Scientist: What surface does the nanobody cover on this bacterial carrier domain-containing protein? Here are the sequences, each numbered sequentially rather than by an antibody scheme.

Target: MLDEKQLKDTVLAYVKDEYVEDEEEADELTPDTPLISGGIVDSFSMVSLKVFLEKRYQIQIPDADATPQSFDTVNKIVELVKRFKGE

Starting binder: QVQLQESGGGLVQAGGSLRLSCTVSGRIGDFAATGWFRQAAGKGREFVAAMRWNRDKTYHTDSVKGRFTISKDSAKNTMYLQMNSLKPEDTAVYYCAHVGLPVAVRDLEDYDNWGQGTQVTVSS

Here is the predicted structure of the unmutated complex.
């Protein structure tokens, strides 16, 4: 069963650990922080993040659904994962 | 799938240094990570350090920061762990681990290739 709070915490921690080099910026990151439009996650990193989600949650996210808008915040990513996990 | 060849373990006095090596045979993908985990007697396997091959990104557990340095030689497909200022609590079997996909590098369950381990013993 998919725990929404745990999903959110996992995605947030992954983004902080992988894409934020400055500890102060990492501490300020929230589930609503713009990732793509805020310059934290670029196109290559978005592909990497998509593959991480697919492996971790055993889902396939079609390329048409993996857009800068749908990946722009941790909350939006959480909703995308929930949609393809069927929960 | 890849194979991992570890070397460099041994017995050392507290305050001493060792350098571990892990050579990855096979294709290293664009998102691949390789890391070191350790297991002290009677304890679970824990994260030590990791790196990604396609960028200058390294990861260390807090207890080894400033003492251990992870590095790579991409021409030899070899990862190194330079361990300085060794303490008795660093005594463990050290395992090299590798995964070809983007994963949370600190999570041992996400790695799918493991070395056989090399013993590091730090005497007081």
């Amino acid at each position: 069963m998919l725990d929404e709070k745990q999903l959110k915490d996992t995605v947030l921690a992954y983004v902080k650990d992988e894409y934020v080099e400055d500890e102060e910026e990492a501490d300020e990151l929230t589930p609503d922080t713009p990732l793509i439009s805020g310059g934290i996650v670029d196109s290559f990193s978005m592909v990497s993040l998509k593959v991480f989600l697919e492996k971790r949650y055993q889902i396939q996210i079609p390329d048409a659904d993996a857009t800068p808008q749908s990946f722009d915040t941790v909350n939006k990513i959480v909703e995308l994962v929930k949609r393809f996990k069927g929960e | 799938q890849v194979q991992l060849q570890e070397s460099g373990g041994g017995l050392v006095q507290a305050g001493g240094s060792l350098r571990l090596s892990c050579t990855v045979s096979g294709r290293i993908g664009d998102f691949a990570a390789t890391g070191w985990f350790r297991q002290a007697a009677g304890k679970g396997r824990e994260f030590v350090a990791a790196m990604r091959w396609n960028r200058d990104k390294t990861y260390h557990t807090d207890s080894v920061k400033g003492r251990f340095t992870i590095s790579k030689d991409s021409a030899k497909n070899t990862m190194y762990l330079q361990m300085n200022s060794l303490k008795p609590e660093d005594t463990a079997v050290y395992y090299c681990a590798h995964v070809g996909l983007p994963v949370a590098v600190r999570d041992l369950e996400d790695y799918d290739n493991w070395g056989q381990g090399t013993q590091v013993t730090v005497s007081s």

Colleague: A mostly helical face, with an acidic stretch around D17 and E18, a largely nonpolar patch including F44, V51 and F52, and the basic pair K55 and R56. Every structure and every gain, loss or tie here is computed, not measured.

Scientist: Each candidate is compared with the parent, the best design so far. In the binder's CDR1, F31 rests against target F44 and S48. What does F31L do?

Colleague: Predicted binding is essentially unchanged, so the parent stays. Leucine makes no lasting target contact, which suggests the ring's contribution is modest here.

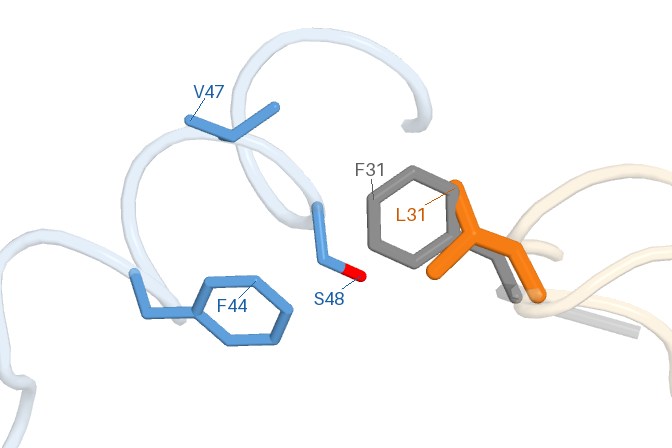
F31L beside target F44, V47 and S48, with the old side chain gray, the new one orange and target residues blue. These views use one predicted model apiece and draw its polar contacts as dashes; the text follows the consensus of the predictions, so the two can differ.

Scientist: K57 in CDR2 hydrogen-bonds to the backbone of target D17. What about K57W?

Colleague: That candidate is expected to be a weaker binder, and its placement becomes uncertain. A flexible, positive lysine probably suits this acidic stretch better than a bulky, neutral ring.

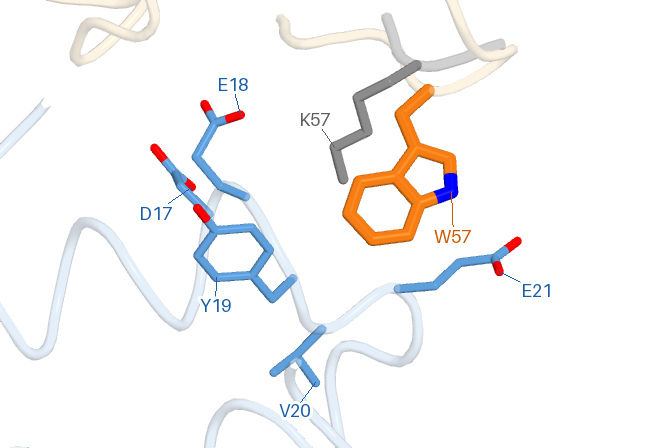
K57W with target D17, E18, Y19, V20 and E21.

Scientist: D107 in CDR3 forms a salt bridge with target R56. How does D107F fare?

Colleague: It is a predicted loss, with no reliable binding geometry. Phenylalanine cannot supply the arginine's countercharge, which may be why.

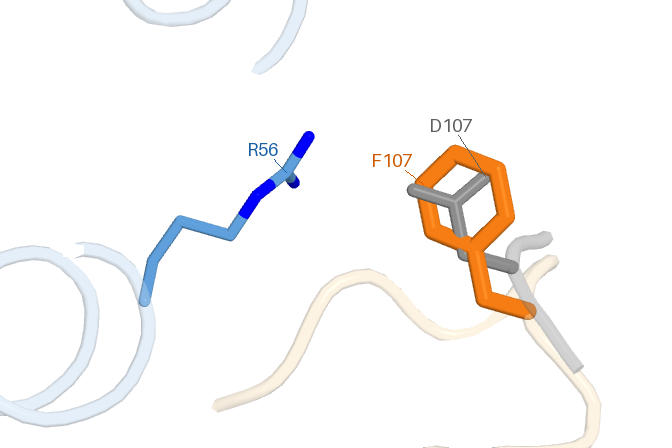
D107F with target R56.

Scientist: D110, also in CDR3, has no persistent target contact. What happens with D110L?

Colleague: The modelled interaction gets much weaker, and the binder has no dependable placement. Contacts don't explain this; perhaps the loop needs a polar residue here to hold its shape.

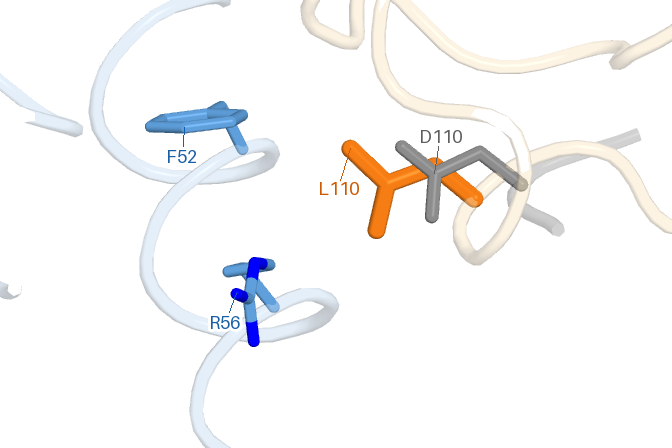
D110L with target F52 and R56.

Scientist: L101 in CDR3 lies against target K55. And L101F?

Colleague: Predicted binding stays about level. The ring still meets K55, while binder V103 loses its contact with that lysine. Extra bulk seems to offer no net benefit.

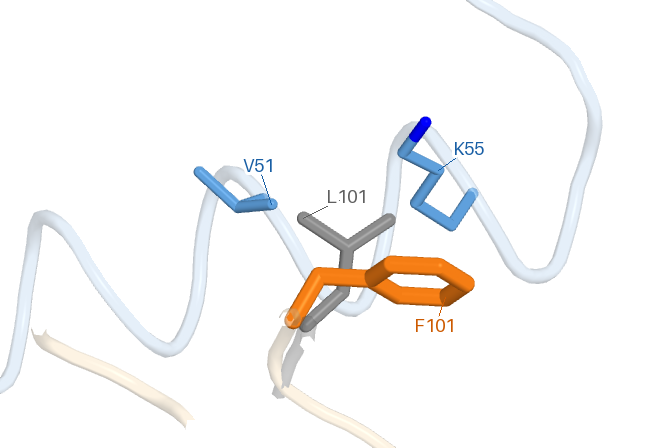
L101F with target V51 and K55.

Scientist: Y59 in CDR2 leans on target D17 and E18 and hydrogen-bonds to E18. What does Y59A give?

Colleague: Neither a predicted gain nor a loss. Alanine gives up those contacts, but binder K57 now touches target E21, possibly compensating.

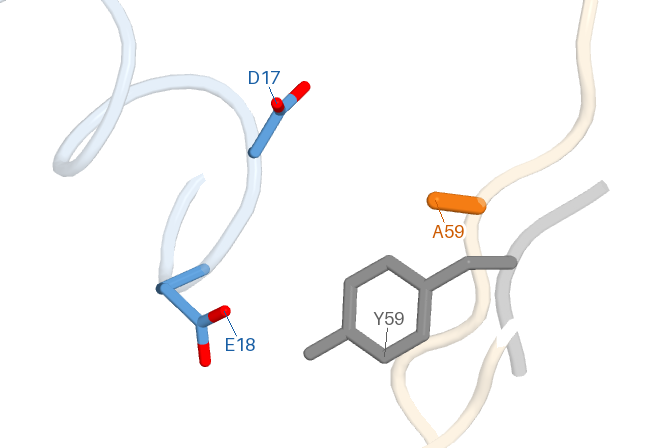
Y59A with target D17 and E18.

Scientist: N54 in CDR2 only grazes target F44. How about N54F?

Colleague: The modelled interaction is about as strong as before. Aromatic rings can stack, but this one finds no stable contact with the target.

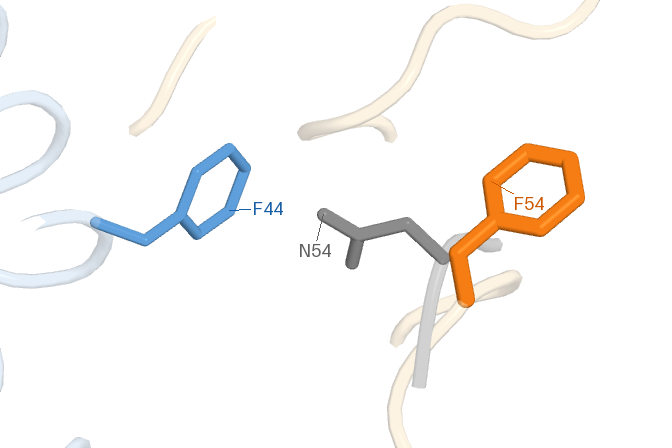
N54F with target F44.

Scientist: Back at binder L101, against target K55, what does L101V do?

Colleague: Predicted binding is about the same. Valine keeps the contact, and binder D110 gains a salt bridge with target R56. Apparently the lysine's hydrocarbon stem accepts nonpolar partners of several sizes.

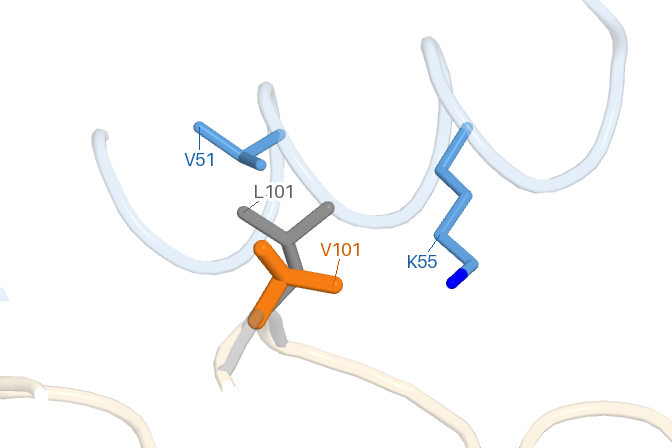
L101V with target V51 and K55.

Scientist: And F31W, replacing the binder ring that meets target F44 and S48?

Colleague: Again, no real predicted change. Tryptophan keeps those contacts, and the bridge between binder D110 and target R56 appears here too. This position seems tolerant of different hydrophobic side chains.

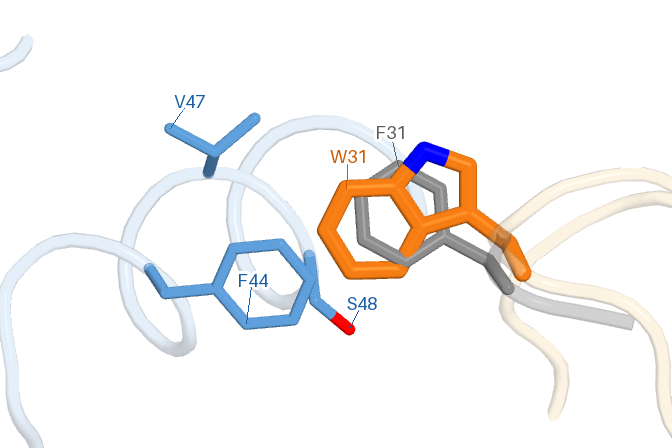
F31W with target F44, V47 and S48.

Scientist: P102 in CDR3 sits against target S48 and V51. What comes of P102L?

Colleague: A large predicted loss, and the complex can no longer be modelled with confidence. Proline is compact and restricts the backbone, so leucine may both crowd the site and loosen the loop.

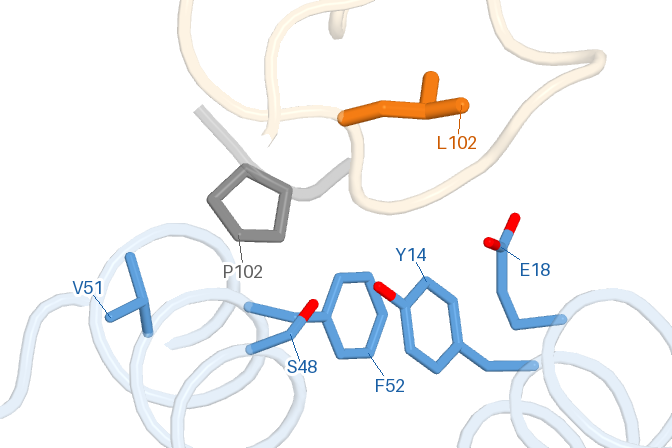
P102L laid onto the parent's pose, with target Y14, E18, S48, V51 and F52.

Scientist: What about P102W, at that same contact with target S48 and V51?

Colleague: It is expected to be a weaker binder, also without a trustworthy placement. The drop is smaller than with leucine, so bulk alone is an unlikely explanation; proline's shape probably matters.

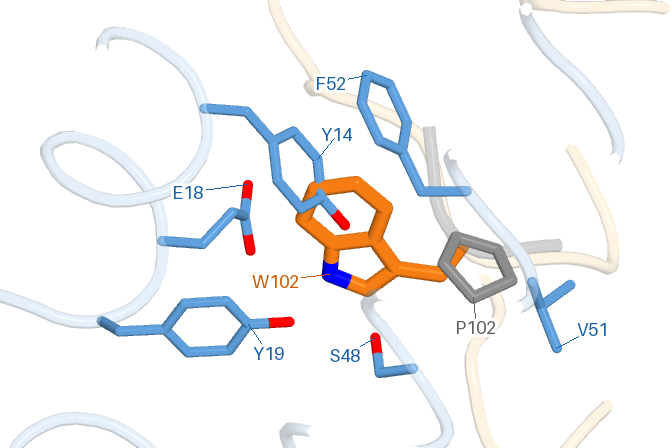
P102W laid onto the parent's pose, with target Y14, E18, Y19, S48, V51 and F52.

Scientist: A104 in CDR3 just brushes target Y14 and F52. How does A104I turn out?

Colleague: Predicted binding is improved, and this candidate becomes the parent. Isoleucine settles against F52, although binder V103 loses contact with target K55. The larger nonpolar side chain probably fills space that alanine leaves open.

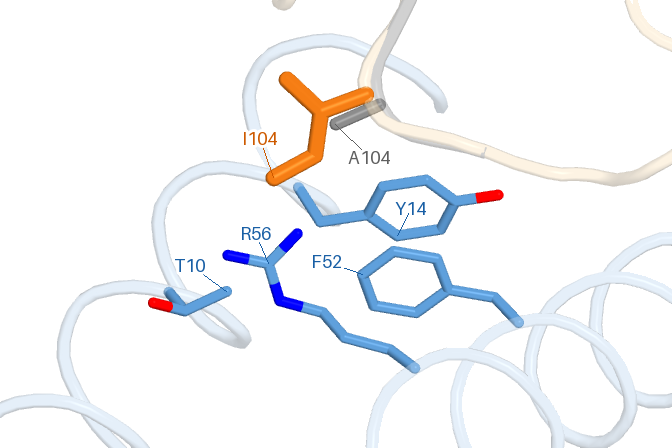
A104I with target T10, Y14, F52 and R56.

Scientist: D56 in the binder's CDR2 makes no consistent target contact. What does D56H do to this parent?

Colleague: The modelled interaction holds roughly steady, so the replacement is not kept. Histidine only skims target E21, probably too lightly to matter.

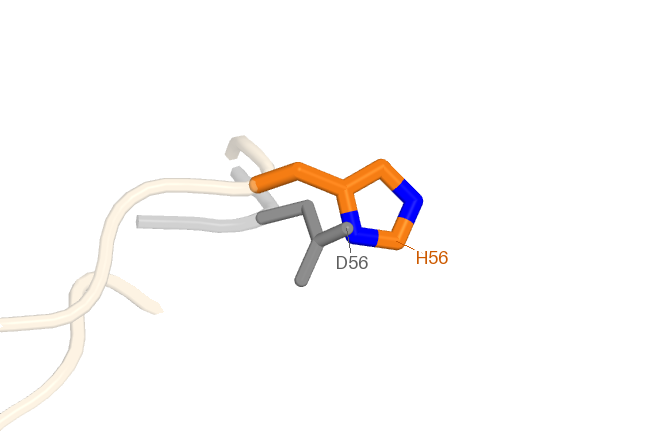
D56H, with no target residue close enough to be drawn.

Scientist: In this parent, binder D110 lightly touches target R56. What about D110N?

Colleague: That is a predicted gain, and it is carried forward alongside A104I. Asparagine has no regular target contact, so the reason is unclear. It drops the charge while keeping aspartate's size and polarity, which might suit the loop in a way leucine does not.

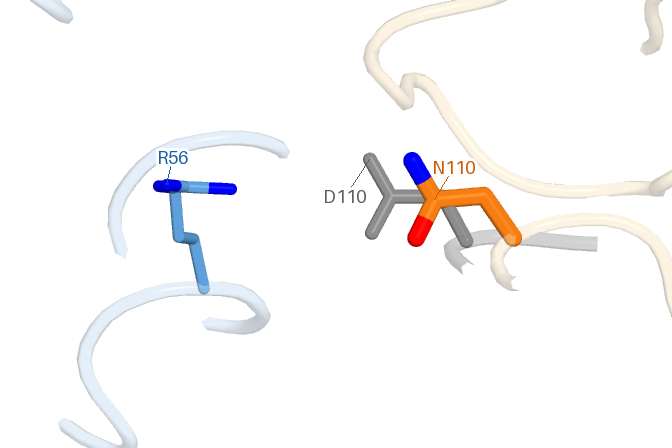
D110N with target R56.

Scientist: Binder Y59 still lies against target D17 and E18, hydrogen-bonding to E18. What does Y59F change?

Colleague: The modelled interaction gets stronger, making this the new parent. The ring keeps its contact with both residues, without the hydrogen bond. Perhaps that bond does not repay the cost of taking the hydroxyl out of water.

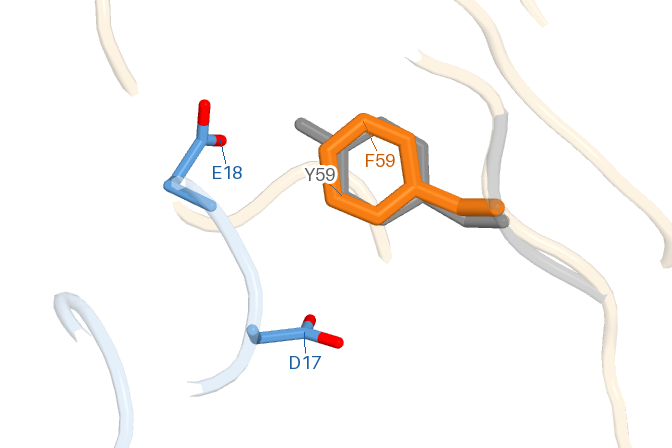
Y59F with target D17 and E18.

Scientist: With binder F59 now against target D17 and E18, what follows from F59G?

Colleague: Predicted binding is sharply reduced, so F59 stays. Glycine loses the ring's contacts, and binder R55 loses its hydrogen bond to the backbone of target E18, though binder K57 gains contact with target V20 and E21. Since alanine is tolerated in the starting design, glycine's flexibility may add to the damage, or the ring may matter more in this parent.

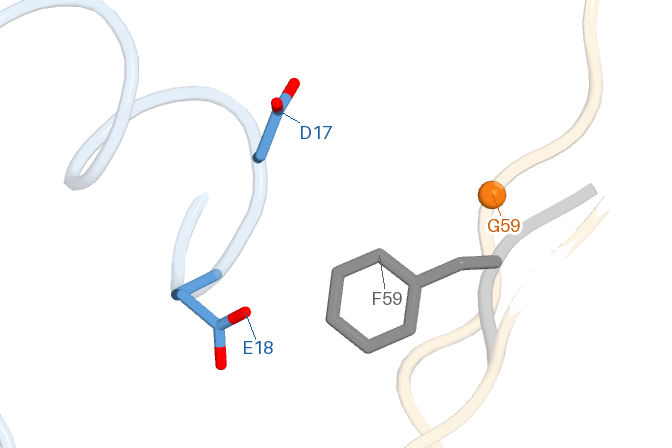
F59G with target D17 and E18.

Scientist: Which design comes out best overall?

Colleague: The one carrying Y59F+A104I+D110N. It is expected to be a much stronger binder than the starting design, and its interface is modelled with confidence.

Final binder: QVQLQESGGGLVQAGGSLRLSCTVSGRIGDFAATGWFRQAAGKGREFVAAMRWNRDKTFHTDSVKGRFTISKDSAKNTMYLQMNSLKPEDTAVYYCAHVGLPVIVRDLENYDNWGQGTQVTVSS

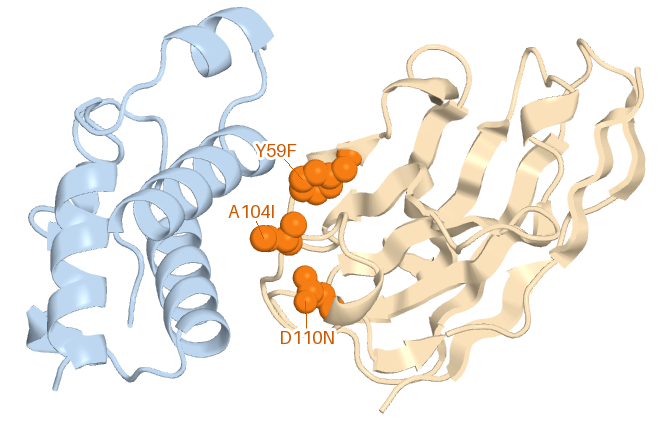
The whole final complex, with the target pale blue, the binder pale orange and side chains that differ from the start as orange spheres.

Scientist: So what does this target want from a binder?

Colleague: Along the acidic stretch, the predictions favor positive side chains. In the final model, binder R52 and R55 pair with target E18, K57 with E21, framework K65 with E23, and R106 with D17, though only K57 is probed by a replacement. Beside them, binder position 59 does best with an aromatic ring lacking a hydroxyl.

On the nonpolar patch, they favor proline at binder position 102, against target S48, V51 and F52, and isoleucine at 104, against F52. Binder F31, covering target F44, V47, S48 and V51, and binder L101, against target K55, tolerate the other hydrophobic residues tried. Binder position 110 does best with a small, neutral, polar side chain.

The predictions argue against replacing binder P102, putting glycine at 59 or leucine at 110, and trading K57 or D107 for aromatics, even though the D107 salt bridge is not among the final contacts. Added hydrophobic bulk brings a predicted gain at 104, where it reaches target F52, but is no general recipe for this surface.